# A nanobody against *Vibrio* maltodextrin glucosidase: reading the interface swap by swap

## The starting design and how it sits

The target is maltodextrin glucosidase from *Vibrio*, an enzyme that breaks down short starch-derived sugars; the sequence used here may be only one domain of it.

Target sequence: MPFLFHPQSEDGLSFDGTHLTVTLHIEPIQDISKVVLRHEPDNEQFFVEMSQLEDKGRLQTWQARFPINQDRDVTHYVFKVQTTTAQYWLDARGVTNRIPPKEYHFKFNAEHRPADWVQSQVFYQSS

The binder is a nanobody, a single antibody domain that recognizes its target mainly through three loops, CDR1, CDR2 and CDR3.

Starting binder sequence: EVQLVESGGGVVQPGGSLRLSCVASRISSDMEFMAWYRQTPGNQRDWLATIIIDDKTYYADSVKGRFTVSRDNAKNTVYLQMNSLRPEDTALYYCRDYMRNYWGQGTLVTVSS

The two are predicted to dock like this:
Amino acid sequence: MPFLFHPQSEDGLSFDGTHLTVTLHIEPIQDISKVVLRHEPDNEQFFVEMSQLEDKGRLQTWQARFPINQDRDVTHYVFKVQTTTAQYWLDARGVTNRIPPKEYHFKFNAEHRPADWVQSQVFYQSS
Amino acid sequence: EVQLVESGGGVVQPGGSLRLSCVASRISSDMEFMAWYRQTPGNQRDWLATIIIDDKTYYADSVKGRFTVSRDNAKNTVYLQMNSLRPEDTALYYCRDYMRNYWGQGTLVTVSS
Repeated sequence: MPFLFHPQSEDGLSFDGTHLTVTLHIEPIQDISKVVLRHEPDNEQFFVEMSQLEDKGRLQTWQARFPINQDRDVTHYVFKVQTTTAQYWLDARGVTNRIPPKEYHFKFNAEHRPADWVQSQVFYQSS
Repeated sequence: EVQLVESGGGVVQPGGSLRLSCVASRISSDMEFMAWYRQTPGNQRDWLATIIIDDKTYYADSVKGRFTVSRDNAKNTVYLQMNSLRPEDTALYYCRDYMRNYWGQGTLVTVSS
């Protein structure tokens, strides 16, 4: 299994008020054919092709930017890395070769705020 | 077979510091991808920090600036230095070998006046 890692922090998530940018770090693997983010707007599957960034580290850095609806409860997403011979998924539990069940998807809530914000809102993990 | 053993937990006052250790006792692996998590009763394990093969580190926003993960490969040990501790940091702390999906049994940290 290759190393796939998504930091659930400012290092791997950025939200500009309309679009979510997510970052995936990948161990260099031969023959990657595509890297995609899967999310479920309106409970339907949607795939966003990720782009490889220039990276000085020993891992490849891939990003996707996609719109989310601020009025939605929670955005669910997972990553898929497709090679010529295999496919790998990343969900909140780690790397798997099975299609992730929705309960293990990563979750983003646009209503989360830094702890120092007005109203003293607190980040939530998935419920 | 890997066993991960966390230690260094205890009772500390708010504002205090603790250093947790995670020792791999059975594999001569270099512990390339190690992570720290914590869990409060009734909740899922929360990711806190990850250290990878280049000693590059990643932190959850809730602990960035207060917690530091580091590694001593000669001792097969990963550390979590926890500073400026708060009552909400009270939890059972786990280390994880990310590539092998092994977990330690946890070490309890209590932050209480």

Both chains are numbered sequentially from their first residue, so the nanobody numbers do not follow an antibody scheme. Every structure and every binding result described below was computed by a model; none was measured at the bench.

In the starting model, the nanobody lay across the target's N-terminal segment and neighboring loops. Much of the contact was greasy. Binder Phe33 (CDR1), Ile52 (CDR2), and Tyr98 and Met99 (CDR3) gathered around the target's Phe3, while Trp47, Thr50 and Tyr58 lay against its Phe5, with Trp47 and Tyr58 also reaching Pro7.

Polar contacts framed this core. Binder Asp54 used its side chain to hydrogen-bond to the backbone of the target's Arg58, Arg96 did the same with the backbone of Arg93, and Lys64 formed a salt bridge with Asp11. The backbone of binder Tyr59 hydrogen-bonded to Ser9. One awkward spot was binder Asp61, which bonded to the backbone of Glu10 but sat close to that residue's like charge.

## CDR2 position 58 and the Phe5 patch

The first variant changed tyrosine 58 to phenylalanine. Model output for this swap: improved binding to the target, by a wide margin. Residue 58 sits in CDR2, and both the old and new rings packed against the target's Phe5, Pro7 and His25. The pose shifted a little, and binder Met99 picked up contact with Pro2. A likely reason is that the tyrosine hydroxyl, which had no hydrogen bond to the target here, was a poor fit for a largely nonpolar patch. Phenylalanine 58 entered the baseline.

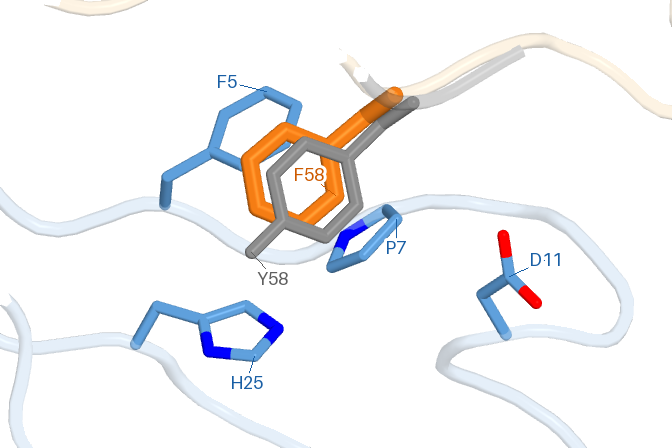
Close-up of tyrosine 58 to phenylalanine, with the old side chain in gray, the new one in orange, and the target's Phe5, Pro7, Asp11 and His25 in blue. Dashes in these pictures mark polar contacts in a single prediction; a bond that most other predictions lack is treated as absent in the text.

## CDR1 and CDR3 around Phe3 and Glu27

The next variant changed phenylalanine 33 to tyrosine, in CDR1. The interaction between the target and this variant was predicted to benefit, by a clear but more modest step. The new ring still packed on the target's Phe3. Elsewhere the pose shifted, costing the hydrogen bond from binder Tyr98 to the backbone of Leu4 and the contacts of Met99 with Met1 and Pro2. The listed contacts therefore do not explain the gain. Tyrosine 33 was carried forward.

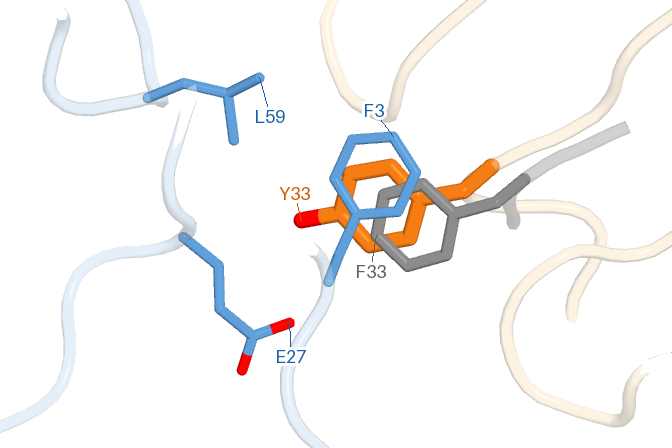
Close-up of phenylalanine 33 to tyrosine, with the target's Phe3, Glu27 and Leu59.

Methionine 99 to arginine, in CDR3, came next. Mutant: methionine 99 to arginine; predicted classification: affinity-enhancing, again by a clear step. The methionine had packed on the target's Phe3; the arginine instead formed a salt bridge with Glu27, and binder Tyr33 gained a hydrogen bond to the same glutamate. Pairing a positive side chain with an acidic one probably accounts for much of the improvement. Arginine 99 joined the baseline.

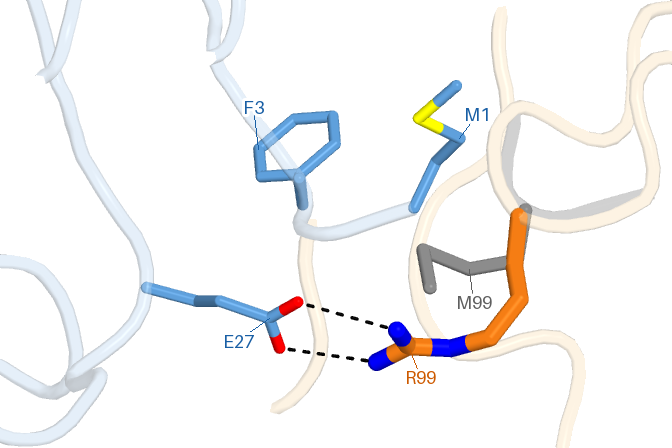
Close-up of methionine 99 to arginine, with the target's Met1, Phe3 and Glu27.

A combined variant then changed tyrosine 33 to histidine, arginine 96 to serine, tyrosine 98 to leucine and arginine 99 to serine. Model output for this set: strongly impaired binding to the target. His33 and Leu98 kept their packing on the target's Phe3, but the hydrogen bond from residue 33 to Glu27 and the contact of residue 98 with Phe5 were gone. Ser96 lost the bond to the Arg93 backbone, and Ser99 made only marginal contact with Met1 and Phe3. Losing the charge pair with Glu27 plausibly contributed, though the swaps cannot be separated. The baseline stayed as it was.

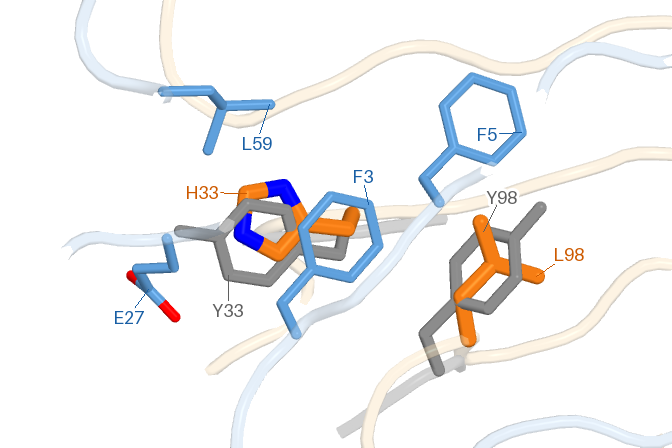
Close-up of tyrosine 33 to histidine and tyrosine 98 to leucine, with the target's Phe3, Phe5, Glu27 and Leu59.

Another combination changed tyrosine 33 to tryptophan, isoleucine 53 to arginine, phenylalanine 58 to lysine and arginine 96 to serine. The interaction between the target and this variant was predicted to suffer heavily. The model did not settle on a trustworthy placement, so no new contacts can be read. In the baseline, Ile53 had lain against the target's Arg58, and Phe58 had filled the patch of Phe5, Pro7 and His25. A charged lysine would be expected to suit that patch badly, but the blame cannot be assigned to one swap. None was kept.

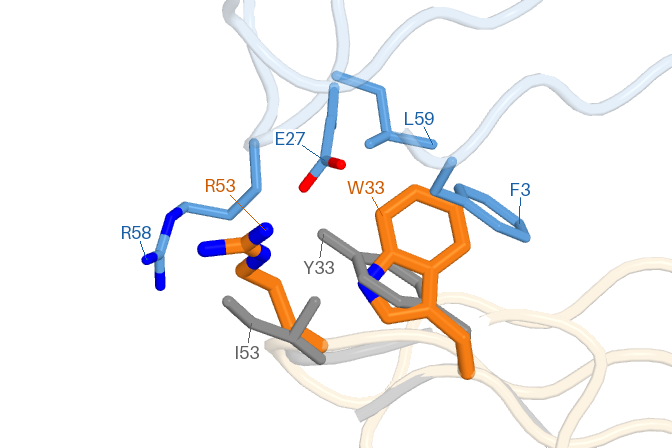
Close-up of tyrosine 33 to tryptophan and isoleucine 53 to arginine, with the variant laid onto the earlier design's pose and the target's Phe3, Glu27, Arg58 and Leu59 shown.

## The edge of CDR1 and the Tyr98 side chain

Serine 28 to glycine tested a CDR1 position. Mutant: serine 28 to glycine; predicted classification: affinity-neutral. Neither residue made a steady contact with the target, which fits the flat result. The baseline kept serine.

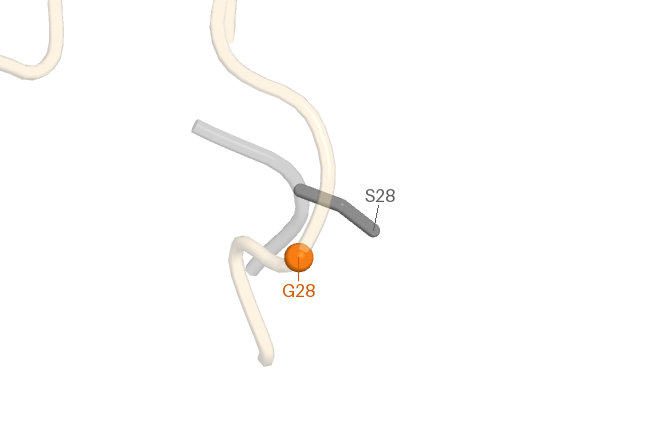
Close-up of serine 28 to glycine, with no target residue near enough to be drawn.

The following variant changed tyrosine 98 to phenylalanine, in CDR3. Model output for this swap: impaired binding to the target, by a moderate amount. The ring still packed on the target's Phe3 and Phe5, so the packing does not explain the drop. What disappeared was the hydrogen bond between binder Tyr33 and Glu27, suggesting that removing the hydroxyl at 98 had an indirect effect. Tyrosine 98 stayed in the baseline.

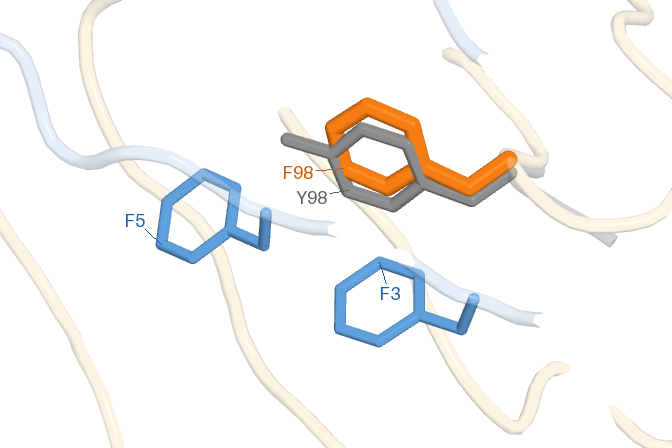
Close-up of tyrosine 98 to phenylalanine, with the target's Phe3 and Phe5.

## Position 58 again, alone and with its neighbors

Phenylalanine 58 to serine was tried by itself. The interaction between the target and this variant was predicted to suffer badly. Serine still touched the target's Phe5 but no longer reached Pro7 or His25, and the pose shifted. A small polar side chain probably leaves this greasy patch poorly filled. Phenylalanine 58 remained.

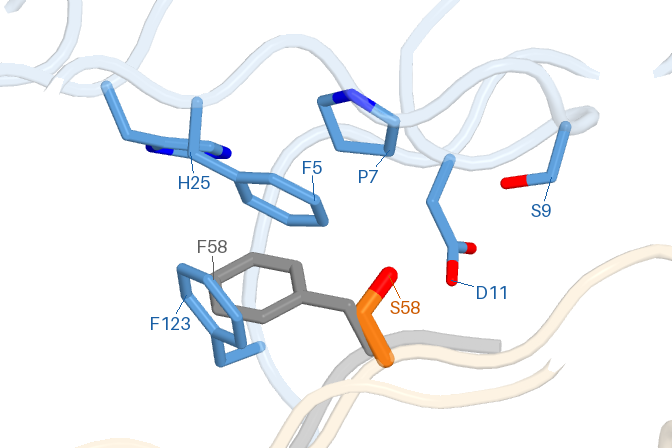
Close-up of phenylalanine 58 to serine, with the target's Phe5, Pro7, Ser9, Asp11, His25 and Phe123.

The next variant combined tyrosine 33 to valine, isoleucine 52 to valine, isoleucine 53 to proline and phenylalanine 58 to tyrosine. Mutant: all four swaps together; predicted classification: strongly affinity-reducing. Most packing survived: Val33 on the target's Phe3, Val52 on Phe3 and Leu59, Pro53 on Arg58, and Tyr58 on Phe5, Pro7 and His25. Binder Asp54 even gained a hydrogen bond to the Arg58 backbone. Valine 33, however, could not keep the hydrogen bond to Glu27, one plausible contributor among several. The baseline was unchanged.

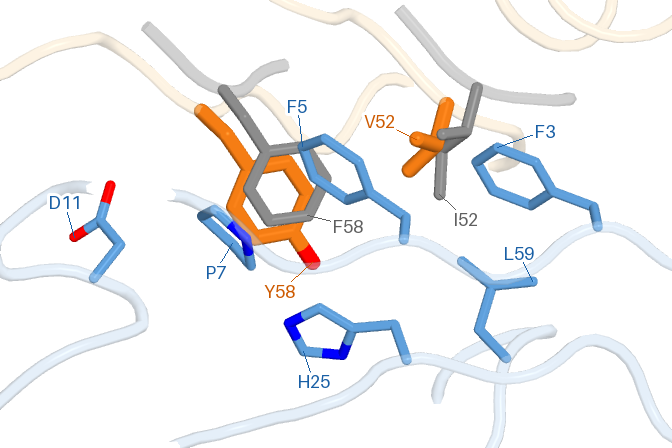
Close-up of phenylalanine 58 to tyrosine and isoleucine 52 to valine, with the target's Phe3, Phe5, Pro7, Asp11, His25 and Leu59.

## CDR2 against the Lys56–Leu59 loop

Here methionine 31 to leucine, isoleucine 52 to threonine, isoleucine 53 to proline and lysine 56 to isoleucine were combined. Model output for this set: improved binding to the target, by a clear step. Residue 31 made no steady contact before or after, while Thr52 and Pro53 touched the target more lightly than the isoleucines had. Binder Ile56, by contrast, now packed on the target's Lys56 and Gly57, where the old lysine had made no steady contact. Phe58 also reached the target's Lys56, and Asp54 bonded to the Arg58 backbone. Tyr33 exchanged its hydrogen bond to Glu27 for packing against it, and Tyr98 lost Phe5. Removing a lysine that faced another lysine may have helped, but the swaps were never separated. All four entered the baseline.

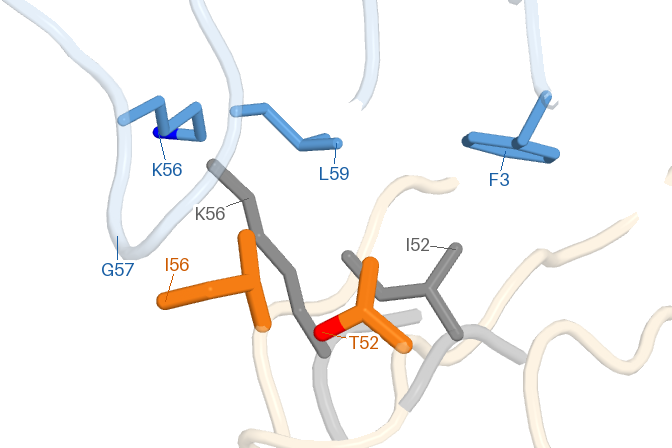
Close-up of isoleucine 52 to threonine and lysine 56 to isoleucine, with the target's Phe3, Lys56, Gly57 and Leu59.

A further combination changed tyrosine 33 to methionine, threonine 50 to phenylalanine, phenylalanine 58 to leucine and asparagine 101 to serine. The interaction between the target and this variant was predicted to suffer heavily, and its placement was too uncertain to interpret. In the baseline, Tyr33 packed on the target's Phe3, Glu27 and Leu59, Thr50 on Phe5, and Phe58 on Phe5, Pro7, His25, Lys56 and Leu59; Asn101 had no steady contact. Two aromatic rings were lost from the core, a plausible but unproven cause. The baseline held.

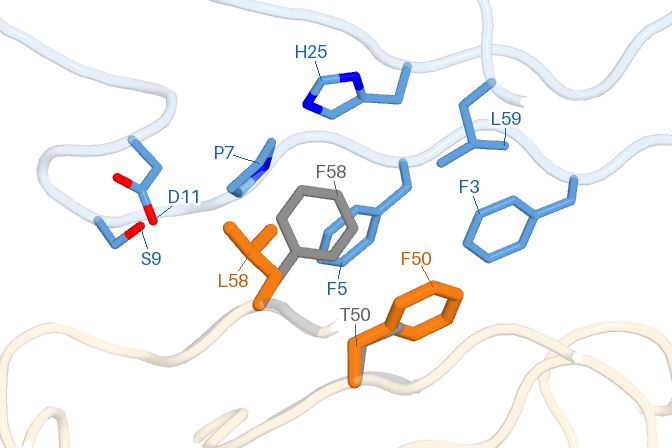
Close-up of phenylalanine 58 to leucine and threonine 50 to phenylalanine, with the variant laid onto the earlier design's pose and the target's Phe3, Phe5, Pro7, Ser9, Asp11, His25 and Leu59 shown.

Tyrosine 33 to asparagine, aspartate 54 to asparagine, isoleucine 56 to glycine and tyrosine 98 to phenylalanine were then made together. Mutant: all four swaps; predicted classification: strongly affinity-reducing. Again the model gave no reliable pose. The swaps touched the packing of residue 33, the Asp54 bond to the Arg58 backbone, the contact of Ile56 with the target's Lys56 and Gly57, and the packing of Tyr98 on Phe3. Glycine has no side chain with which to replace isoleucine's packing, but its share of the loss is unknown. None was retained.

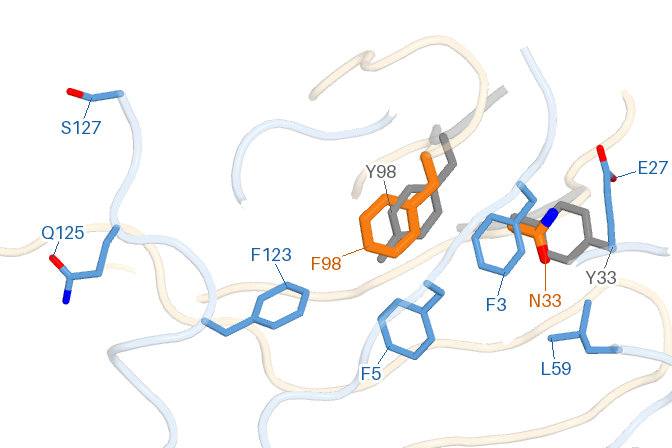
Close-up of tyrosine 98 to phenylalanine and tyrosine 33 to asparagine, with the target's Phe3, Phe5, Glu27, Leu59, Phe123, Gln125 and Ser127.

## CDR3 at Tyr98 and Asn101

Tyrosine 98 to lysine was tested alone. Model output for this swap: impaired binding to the target, by a moderate amount. Lysine still lay against the target's Phe3, but the backbone hydrogen bond from binder Tyr59 to Ser9 was lost. A flexible charged chain is probably a weaker partner for Phe3 than an aromatic ring. Tyrosine stayed.

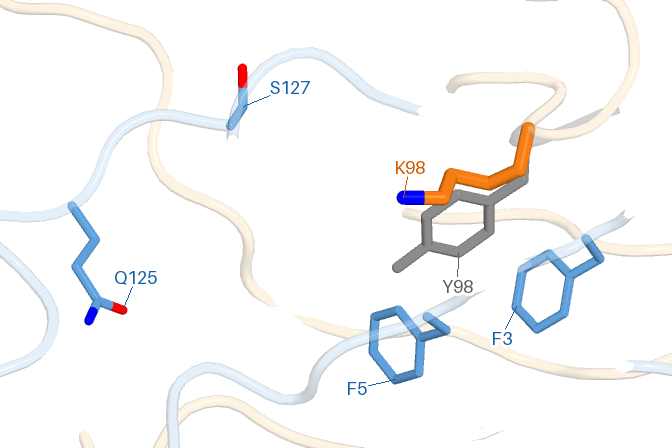
Close-up of tyrosine 98 to lysine, with the target's Phe3, Phe5, Gln125 and Ser127.

Asparagine 101 to glycine followed. The interaction between the target and this variant was predicted to be essentially unaffected. Residue 101 had no steady contact in either form; the pose shifted slightly and Tyr98 regained the target's Phe5, without a discernible benefit. The baseline kept asparagine.

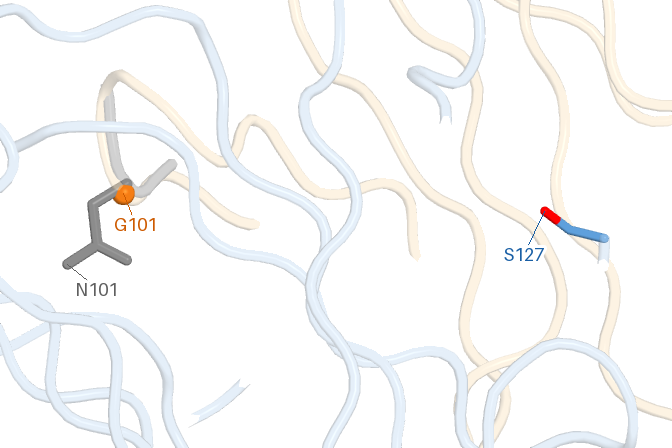
Close-up of asparagine 101 to glycine, with the target's Ser127.

## The Phe58 pocket and the CDR1 rim

The next variant changed phenylalanine 58 to aspartate. Mutant: phenylalanine 58 to aspartate; predicted classification: strongly affinity-reducing. The phenylalanine had packed on the target's Phe5, Pro7, His25, Lys56 and Leu59; with aspartate, no dependable pose emerged. Putting a negative charge into a mostly nonpolar patch is the likely problem. The swap was dropped.

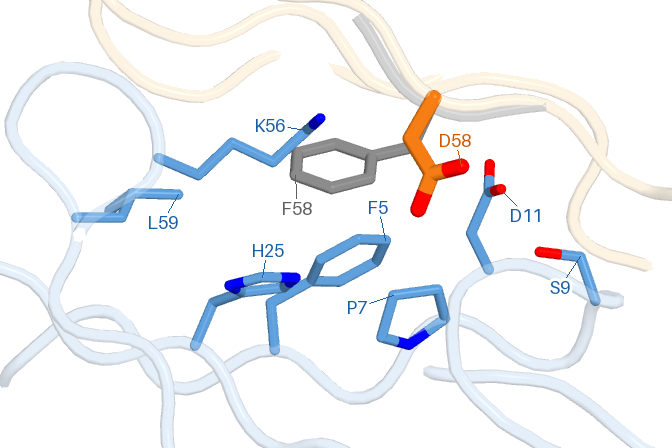
Close-up of phenylalanine 58 to aspartate, with the variant laid onto the earlier design's pose and the target's Phe5, Pro7, Ser9, Asp11, His25, Lys56 and Leu59 shown.

Serine 29 to phenylalanine enlarged a CDR1 side chain. Model output for this swap: essentially unaltered binding to the target. Neither residue made steady contact. The pose moved, Tyr98 gained the target's Phe5 and Tyr33 lost Leu59, changes that may roughly offset each other. Serine 29 stayed.

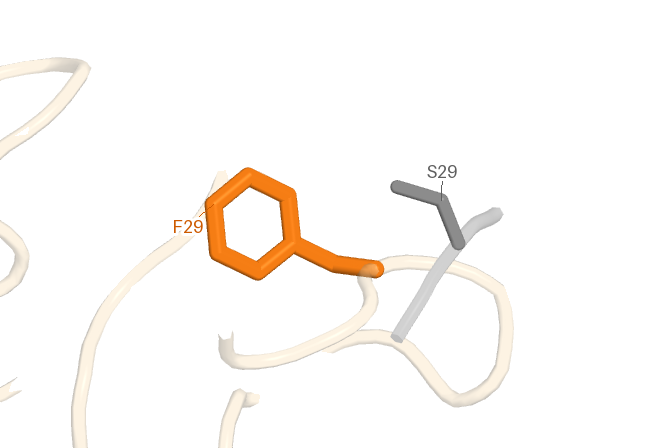
Close-up of serine 29 to phenylalanine, with the old binder laid onto the new pose and no target residue near enough to be drawn.

Phenylalanine 58 to serine was then repeated in the newer baseline. The interaction between the target and this variant was predicted to suffer, though less severely than when the same swap was made earlier. Serine kept only the target's Phe5, losing Pro7, His25, Lys56 and Leu59, and Tyr33 no longer packed on Glu27. Serine is probably too small to cover the patch; the contacts do not show why the penalty was milder. The baseline remained in place.

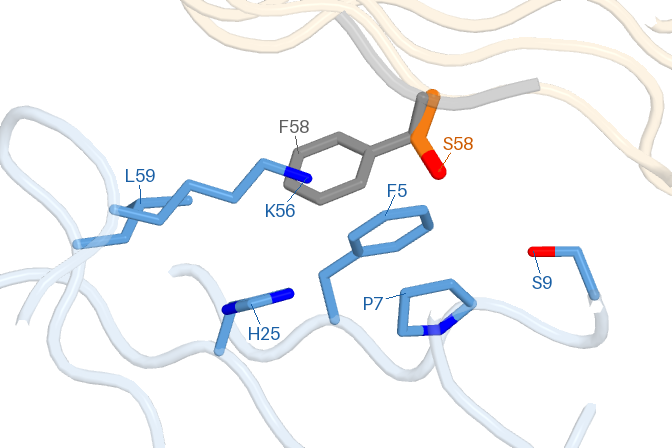
Close-up of phenylalanine 58 to serine, with the target's Phe5, Pro7, Ser9, His25, Lys56 and Leu59.

## The complete complex

The best design overall was the baseline set by the variant with leucine 31, threonine 52, proline 53 and isoleucine 56. It also carried phenylalanine 58, tyrosine 33 and arginine 99, and was predicted to bind far better than the starting design, with a confidently modelled interface.

Final binder sequence: EVQLVESGGGVVQPGGSLRLSCVASRISSDLEYMAWYRQTPGNQRDWLATITPDDITFYADSVKGRFTVSRDNAKNTVYLQMNSLRPEDTALYYCRDYRRNYWGQGTLVTVSS

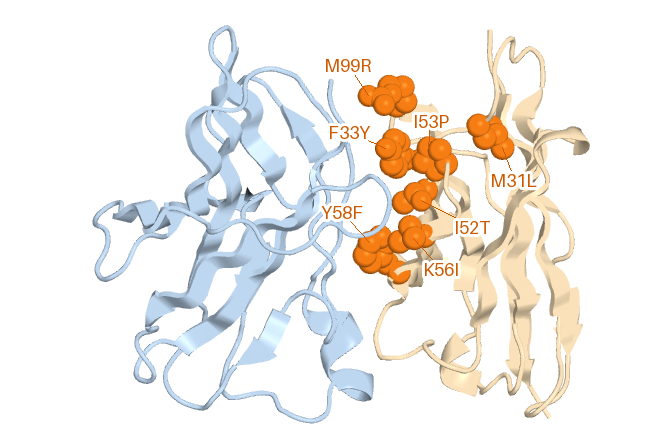
The whole final complex, with the target in pale blue, the binder in pale orange, and the side chains that differ from the start as orange spheres.

## What this target wants from a binder

The predictions favor a large aromatic side chain at binder position 58, facing the target's Phe5, Pro7 and His25. Phenylalanine did better than tyrosine in the direct comparison, and serine and aspartate each did worse alone. Lysine and leucine appeared only in losing combinations, so their own effects are less certain.

Near the target's Phe3 and Glu27, the predictions favor tyrosine at 33, tyrosine at 98 and arginine at 99. Tyrosine 33 improved on phenylalanine; its other replacements all came in losing mixtures. At 98, both phenylalanine and lysine fell short, so the full tyrosine seems to matter, ring and hydroxyl together. Arginine 99 supplies a positive charge for Glu27, and the only test of its removal came alongside other swaps.

Along the target's Lys56 to Leu59, a nonpolar residue at 56 and an aspartate at 54 look useful, the first for packing and the second for its bond to the Arg58 backbone. Neither was isolated, and the same caution applies to the accompanying changes at 31, 52 and 53. Positions 28, 29 and 101 tolerated the single swaps tried there, which makes them poor places to look for large gains.

What the predictions advise against is putting small or charged side chains into the Phe5 patch, giving up the positive charge opposite Glu27, or trimming Tyr98. Whether any of these designs binds the real enzyme remains unknown.